Designing a nanobody against an RNA-binding protein from Cytophagia

Target sequence: MMKNNGKRHRKIESIEKLTSNFFNQNKIELKLFDKKIENIWNSISNKFIQDRTTGVYCKNMIIYIKINSSPLKSELENSKEITLKKFQKHYKEIQKVVFI

Starting nanobody, numbered sequentially rather than by an antibody scheme: QVQLQESGGGLVQAGGSLRLSCAASGITSSANIMAWYRQTPGKQRERIAIIFSSGDTDYVDSVKGRFTISRDDAKNTMYLQMNSLIPEDTAVYYCNLRIIGDEGWEEFWGRGTQVTVSS

Backbone model:
């Protein structure tokens, strides 16, 4: 009984450690991808646009860009297909760019 | 290649008016933002008026009600109507264009035009 309990205890600890590492790895990978998307945005924008950008992230292959200026947001909406193509040059799986 | 050329600067008495023009050539996208900046010696260049392709505008407080920015997209020309001029408006005025191109959003400047307001 104690040897079987030792095996089960080690297996349980291993599973718990693997599960925790999996969640931590996925959280890190999501943050790293958002940073890569932000870097692409910064490379295709300028200081005027960057100063008015308050957030950049990707969820379900949709890029979200927060803009704190209504007329700038409208300007960026009018060019969103060009912007989408520039992102797709790096990651062709990106489906859409949304300015919020 | 985008080129910007300002015109309409000069000497004017206080209380007078001037109209600046900025002719742009080589524009390839309707998504663009135009602005007027000005600079006095020893100071940083200041954006005083901005206009989006939608026609939305904004101004710094010191020129609100006196200056009007406008654009004529058929002529690729931006204007600055300057009324009730004061000596503090004396500066070099620069045209600015921000436009999306093949490498992303790009920025272009004109050479500048001198406005001198005498009392």
């Amino acid at each position: 009984m104690m040897k079987n309990n030792g095996k089960r205890h080690r297996k349980i600890e291993s599973i718990e450690k693997l599960t925790s590492n999996f969640f931590n790895q996925n959280k890190i990978e999501l943050k790293l991808f958002d940073k890569k998307i932000e870097n692409i945005w910064n490379s295709i924008s300028n200081k005027f646009i960057q100063d008015r950008t308050t957030g950049v992230y990707c969820k379900n292959m949709i890029i979200y860009i927060k803009i704190n200026s209504s007329p700038l947001k409208s300007e960026l909406e009018n060019s969103k297909e060009i912007t989408l193509k520039k992102f797709q040059k790096h990651y062709k799986e990106i489906q859409k760019v949304v300015f919020i | 290649q985008v080129q910007l050329q300002e015109s309409g600067g000069g000497l004017v008495q206080a209380g007078g008016s001037l109209r600046l023009s900025c002719a742009a050539s080589g524009i390839t996208s309707s998504a663009n933002i135009m602005a007027w900046y000005r600079q006095t010696p020893g100071k940083q260049r200041e954006r005083i008026a901005i206009i989006f392709s939608s026609g939305d505008t904004d101004y710094v407080d010191s020129v609100k009600g006196r200056f009007t920015i406008s654009r004529d997209d058929a002529k690729n020309t931006m204007y600055l109507q300057m009324n009730s001029l004061i000596p503090e408006d004396t500066a070099v005025y620069y045209c600015n264009l921000r436009i999306i191109g093949d490498e992303g959003w790009e920025e272009f400047w004109g050479r500048g035009t001198q406005v001198t307001v005498s009392s």

All structures and outcomes here are computed predictions, and none has been verified by measurement.

1. The binder's CDR3 takes R to N at position 98, I to S at 99 and D to E at 102. R98 rests on target F48, I99 has no stable contact, and the D102 backbone hydrogen-bonds to target K86. How would this design fare against the starting one? Result: Likely better, and it becomes the current lead with all three edits. N98 hydrogen-bonds to target N46, while S99 and E102 behave like their predecessors. The new polar pairing may help, though its effect is not isolated.

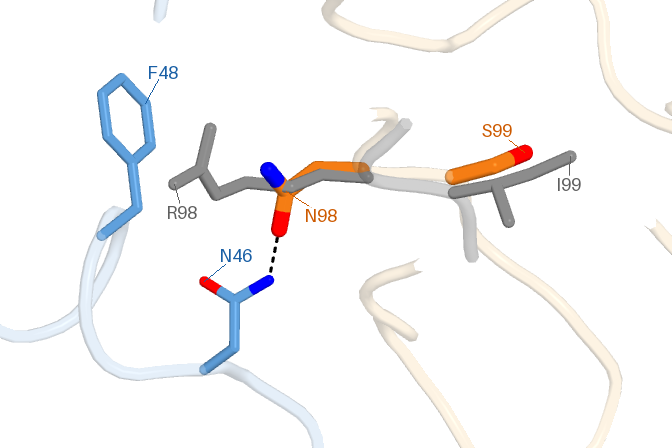
R to N at 98 and I to S at 99 near target N46 and F48, with old side chains gray, new ones orange and target residues blue. Only one of the repeated predictions is pictured each time, with dashes for its possible hydrogen bonds; the text follows the consensus of the predictions, so the two can differ.

2. Binder N98 bonds to target N46, I100 lies against target S79 and I82, and E106 grazes N46. Would N to D at position 98, I to L at 100 and E to H at 106 give the target a stronger partner than the current lead? Result: No, a weaker one is predicted. D98 keeps the bond and H106 stays peripheral, but L100 loses S79. Leucine's different branching or the new charge at 98 could be responsible.

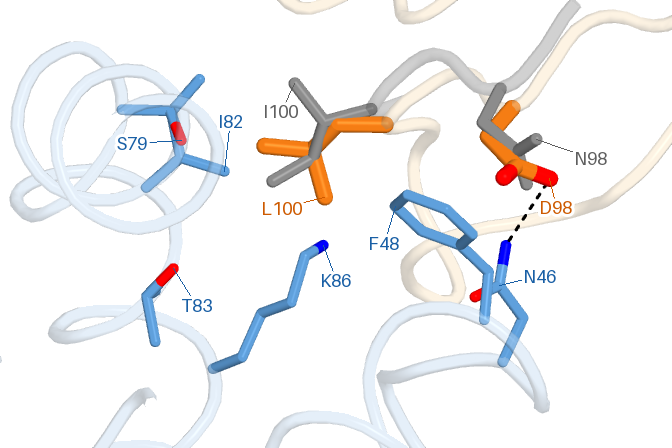
I to L at 100 and N to D at 98, with target N46, S79 and I82.

3. Binder N32 and S53 hydrogen-bond to target E75, and I33 touches target F48 and E75. Do N to D at position 32, I to W at 33 and S to P at 53 strengthen binding? Result: No, predicted binding weakens sharply. W33 adds target I49 and L72, but the bonds to E75 disappear. D32 probably repels that glutamate, and proline has neither a backbone NH nor a hydroxyl to offer it.

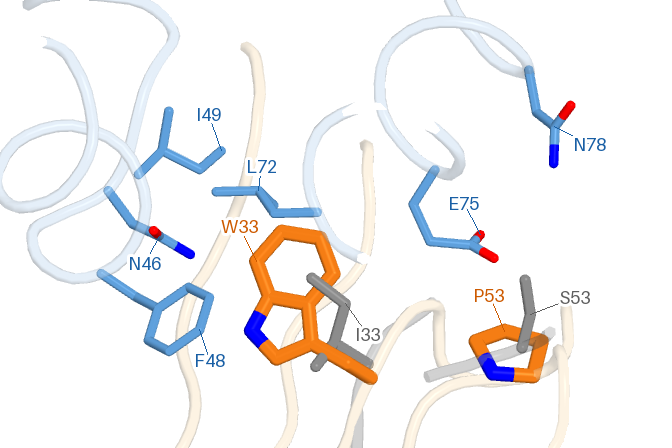
I to W at 33 and S to P at 53, with target F48, I49, L72 and E75.

4. Binder I50 sits against target F48, while N32 and S53 hold target E75. How would N to L at position 32, I to P at 50 and S to R at 53 fare? Result: Likely far worse than the current lead. R53 keeps its backbone bond and binder F52 gains contact with E75, but the bonds from position 32 and the serine hydroxyl are gone. Proline may also distort the strand entering CDR2.

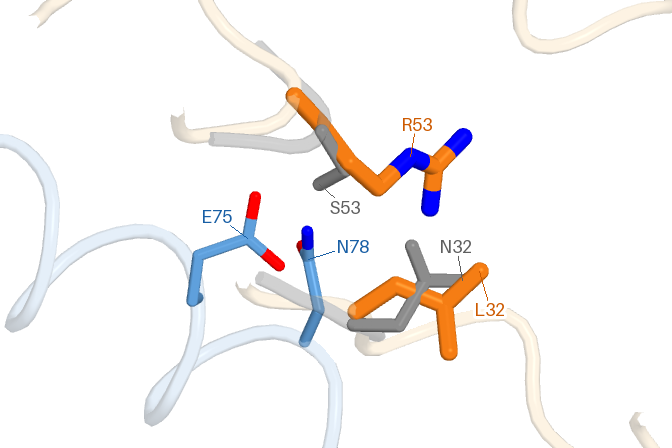
S to R at 53 and N to L at 32, with target E75 and N78.

5. Binder I33 and I50 meet target F48, while W105 pairs backbones with target I44 and covers S45, I49 and L76. Would I to Y at position 33, I to T at 50 and W to H at 105 make a stronger partner? Result: No, a much weaker one is expected. Y33 bonds to target N46 and H105 keeps tryptophan's partners, though binder I100 leaves target I82. The contacts explain little, but more polar side chains may suit this greasy surface poorly.

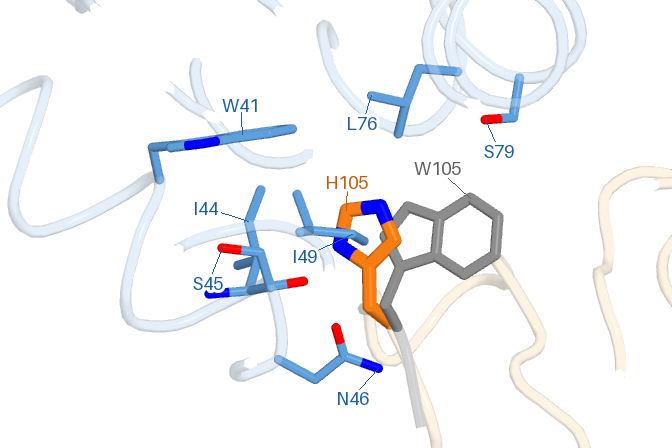
W to H at 105, with target W41, I44, I49 and L76.

6. Binder I33 touches target F48 and E75, I100 touches target S79 and I82, and E103 skims target S43, I44 and K86. Do I to L at positions 33 and 100 and E to Y at 103 strengthen binding? Result: No, modelled binding weakens. L33 adds target L72 and Y103 remains marginal. L100 loses S79 as in design 2, suggesting a shared cause.

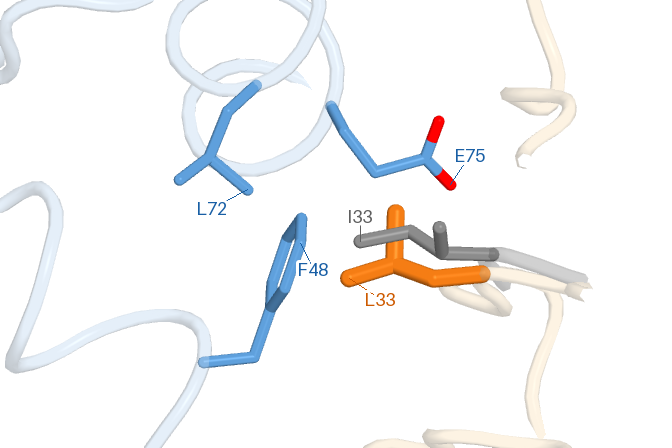
I to L at 33, with target F48, L72 and E75.

7. Binder S30 grazes target E75, F52 covers target P71 and L72, and D56 also meets P71. Were the binder to carry S to N at position 30, F to L at 52 and D to Y at 56, how would it fare? Result: Likely far worse than the current lead. No reliable bound arrangement emerges, so blaming the lost ring at 52 is only a guess.

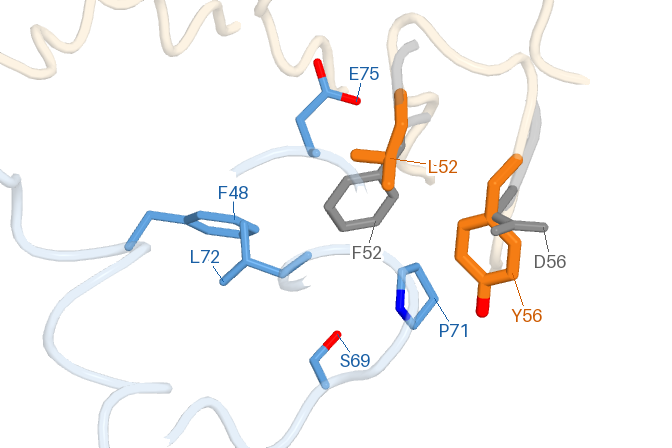
F to L at 52 and D to Y at 56, with target P71 and L72.

8. Binder F52 rests on target P71 and L72, I100 on target S79 and I82, and G104 brushes target I44 and K86. Would F to L at position 52, I to M at 100 and G to A at 104 make a stronger partner? Result: No, a weaker one is predicted. M100 trades S79 for K86 and A104 settles against I44, but L52 loses L72. Binder I33 and I50 both leave target F48, suggesting that the ring at 52 helps seat its neighbours.

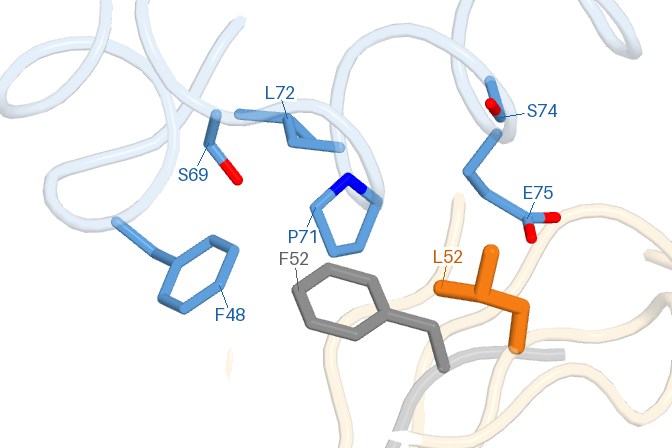
F to L at 52, with target F48, P71 and L72.

9. The backbones of binder N32 and E102 bond to target E75 and K86 respectively, and F52 covers target P71 and L72. Do N to H at position 32, F to L at 52 and E to G at 102 strengthen binding? Result: No, computed binding is far weaker. The binder cannot be placed with confidence, perhaps because all three loops are disturbed together.

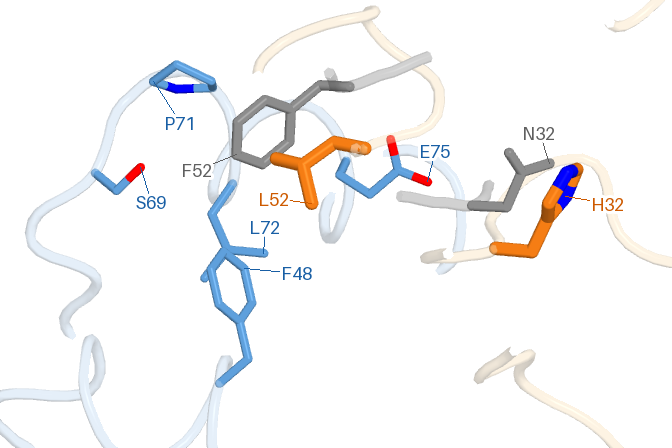
F to L at 52 and N to H at 32, with target P71, L72 and E75.

10. Binder S53 bonds to target E75, D56 meets target P71, and I100 meets target S79 and I82. How would S to G at position 53, D to R at 56 and I to F at 100 fare? Result: Likely on par with the current lead, which stays. R56 still meets P71 and F100 adds target K86. G53 keeps only its backbone bond, and binder N32 loses its bond to E75. Broader packing may offset the lost bonds.

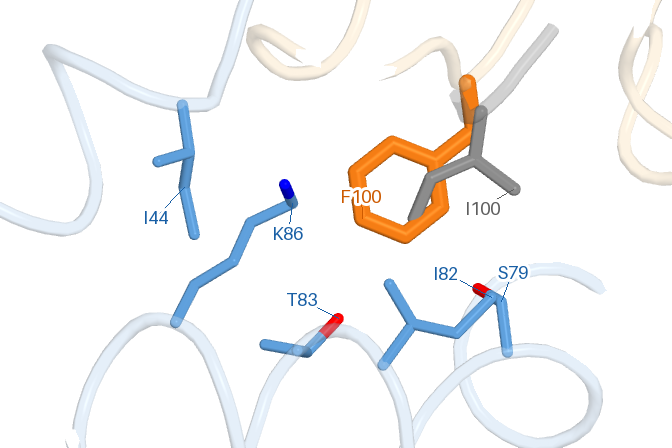
I to F at 100, with target S79, I82 and K86.

11. Binder I33 touches target F48 and E75, F52 covers target P71 and L72, and G104 skims target I44 and K86. Would I to V at position 33, F to W at 52 and G to P at 104 make a stronger partner? Result: No, a much weaker one is predicted. W52 adds F48 and E75, but V33 leaves F48 and P104 has no lasting contact. Binder N32, D56 and I100 also lose interactions, so the bulkier ring or the proline may displace the loops.

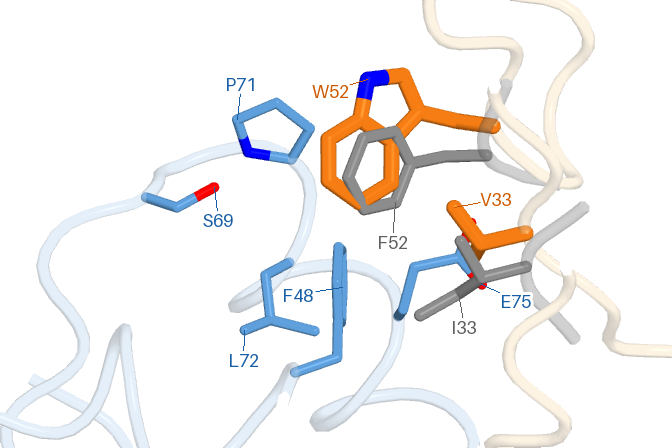
F to W at 52 and I to V at 33, with target F48, P71, L72 and E75.

12. Binder D56 meets target P71, I100 meets target S79 and I82, and W105 pairs backbones with target I44 while covering S45, I49 and L76. Do D to S at position 56, I to W at 100 and W to Y at 105 strengthen binding? Result: Yes, stronger binding is predicted, and all three edits pass into the current lead. W100 spans target I44, I82 and K86 and hydrogen-bonds to S79. Y105 keeps the backbone pairing and trades L76 for target N46, while S56 only grazes P71. Tryptophan's broad ring and NH donor plausibly suit position 100, though no edit is tested alone.

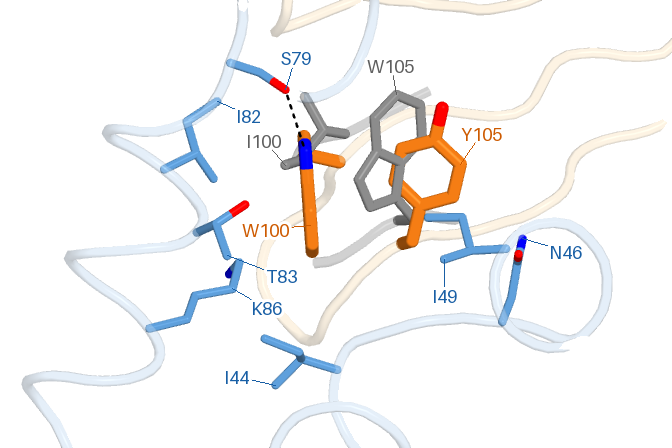
W to Y at 105 and I to W at 100, with target I44, N46, I49, S79, I82 and K86.

13. Binder I33 touches target F48 and E75, N98 bonds to target N46, and Y105 lies along target I44, S45, N46 and I49. How would I to K at position 33, N to S at 98 and Y to L at 105 fare? Result: Likely far worse than the current lead, with no dependable placement on the target. Burying lysine beside F48 may be costly, as may shrinking the other two side chains.

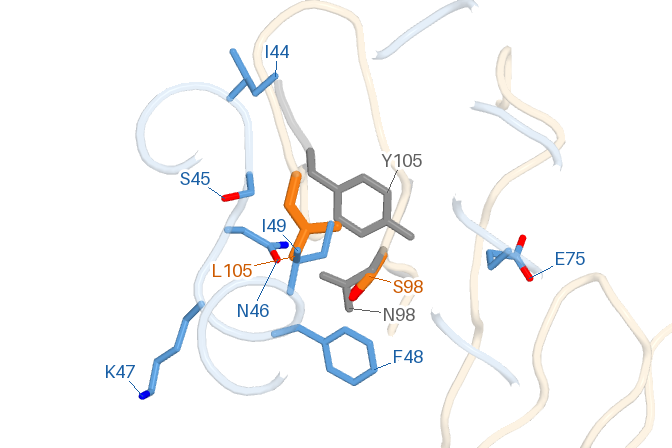
Y to L at 105 and N to S at 98, laid onto the earlier design's pose beside target N46, F48 and I49.

14. Binder A31 rests against target E75, S53 bonds to it, and M34 has no regular target contact. Would A to I at position 31, M to A at 34 and S to R at 53 make a stronger partner? Result: No, a far weaker one is expected. I31 leaves E75 and R53 scarcely reaches it. Binder N32 switches to a side-chain bond with E75, and W100 loses target I44. Bulk may crowd this spot, while A34, still off the interface, may weaken the nanobody's core.

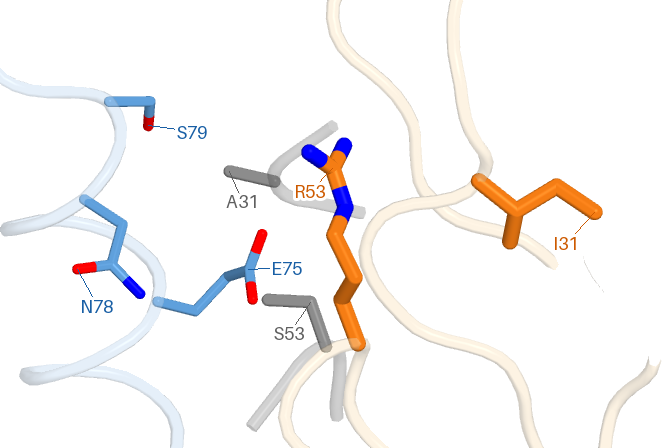
S to R at 53 and A to I at 31, with target E75, N78 and S79.

15. Binder I33 touches target F48 and E75, the G101 backbone bonds to target K86, and E107 brushes target N46. Do I to V at position 33, G to E at 101 and E to L at 107 strengthen binding? Result: No, predicted binding weakens. Those contacts persist, binder W100 gains target L76, and Y105 adds a backbone bond to N46, so the contacts do not explain the decline.

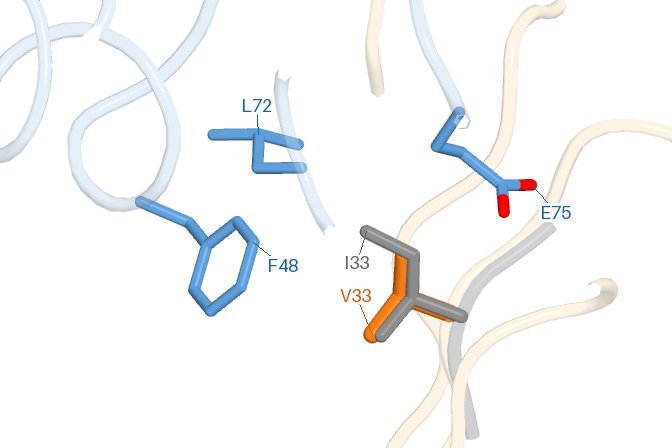
I to V at 33, with target F48, L72 and E75.

16. Binder S29 skims target I82, I50 sits against target F48, and E107 grazes target N46. How would S to F at position 29, I to P at 50 and E to D at 107 fare? Result: Likely far worse than the current lead. The bound structure is too uncertain to read. As in design 4, proline may disrupt the strand at position 50.

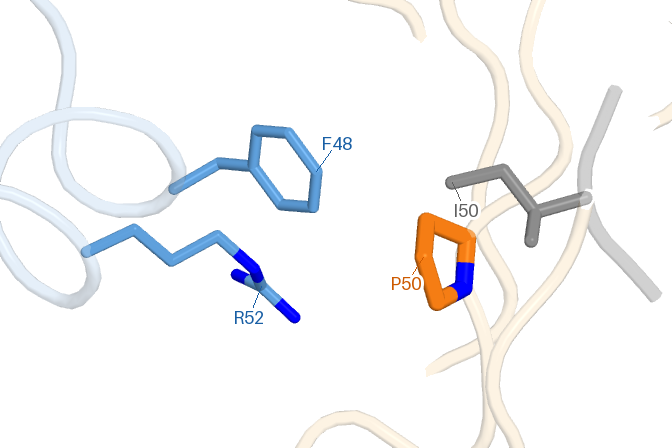
I to P at 50, with target F48 and R52.

17. Binder F52 covers target P71 and L72, S56 brushes P71, and Y105 lies along target I44, S45, N46 and I49. Would F to L at position 52, S to R at 56 and Y to R at 105 make a stronger partner? Result: No, a much weaker one is predicted, with no convincing complex. Design 10 accommodates arginine at 56, so the lost aromatic rings are likelier causes.

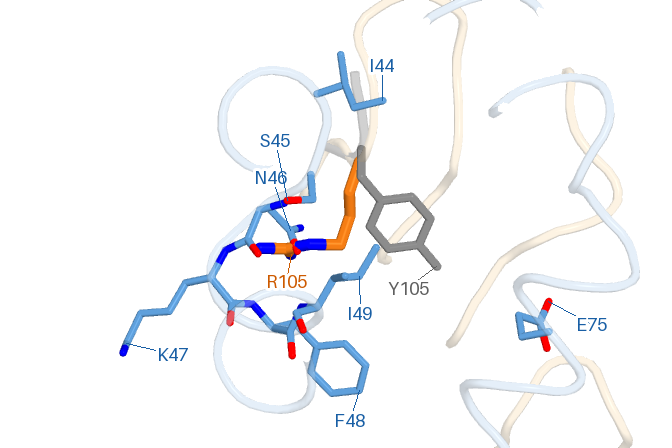
Y to R at 105, laid onto the earlier design's pose beside target I44, S45, N46 and I49.

18. Binder F52 rests on target P71 and L72, while S54 and S56 just reach target E75 and P71 respectively. Do F to M at position 52, S to A at 54 and S to M at 56 strengthen binding? Result: No, modelled binding falls steeply. A54 stays marginal and both methionines touch P71, but M52 misses L72. A flexible chain seems a poor substitute for phenylalanine's flat face.

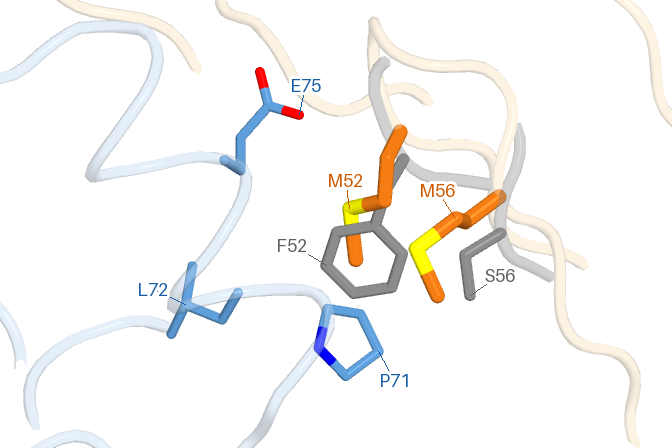
F to M at 52 and S to M at 56, with target P71, L72 and E75.

19. Binder N32 bonds to target E75, W100 engages target I44, S79, I82 and K86, and Y105 lines target I44, S45, N46 and I49. How would N to S at position 32, W to D at 100 and Y to E at 105 fare? Result: Likely far worse than the current lead, without a trustworthy bound structure. Acidic side chains probably cannot replace the rings, since they cover less surface and are costly to withdraw from water.

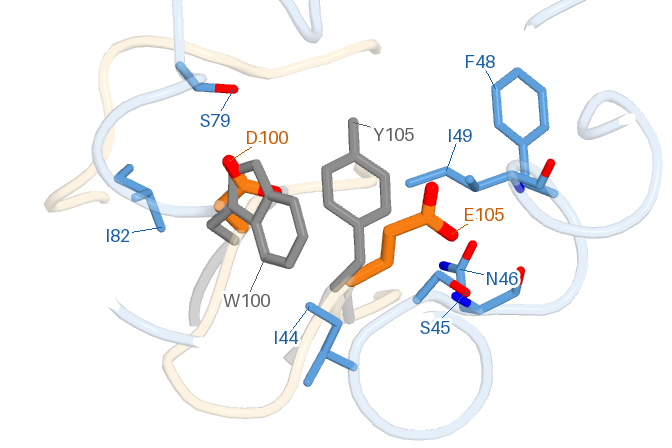
Y to E at 105 and W to D at 100, laid onto the earlier design's pose beside target I44, I49, S79 and I82.

Design 12 is the best overall and is predicted to bind far better than the start. It carries R to N at position 98, I to S at 99 and D to E at 102 from design 1, plus D to S at 56, I to W at 100 and W to Y at 105.

Final sequence: QVQLQESGGGLVQAGGSLRLSCAASGITSSANIMAWYRQTPGKQRERIAIIFSSGSTDYVDSVKGRFTISRDDAKNTMYLQMNSLIPEDTAVYYCNLNSWGEEGYEEFWGRGTQVTVSS

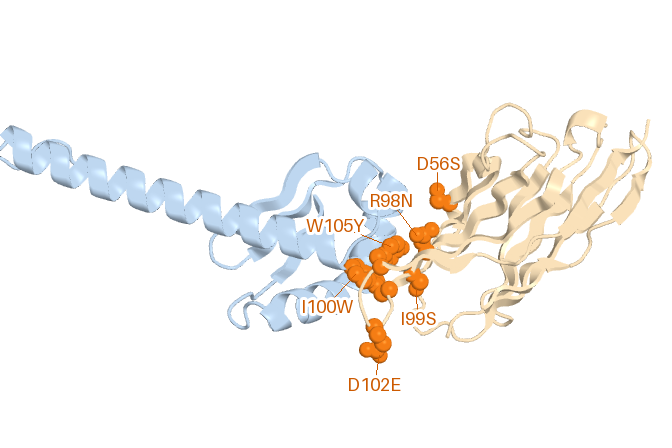
The whole final complex, with the target pale blue, the binder pale orange and side chains that differ from the start as orange spheres.

In the binder's CDR3, the predictions favor tryptophan at 100 against target I44, S79, I82 and K86, and a large aromatic at 105, tyrosine in the best design, over target I49. Asparagine at 98 bonds to target N46, while the loop's backbone holds target I44 and K86. In the other loops, they favor isoleucines at 33 and 50 against target F48, phenylalanine at 52 over target P71 and L72, and compact residues at 31, 32 and 53 around target E75. Binder position 56 appears more tolerant.

The predictions disfavor proline at binder positions 50 and 53, bulk or negative charge beside target E75, charged replacements for the rings at 100 and 105, and every substitution tried at 32, 33 and 52. Because the edits come in groups, each preference is an inference, but extra contacts seldom appear to compensate for disturbing this fit.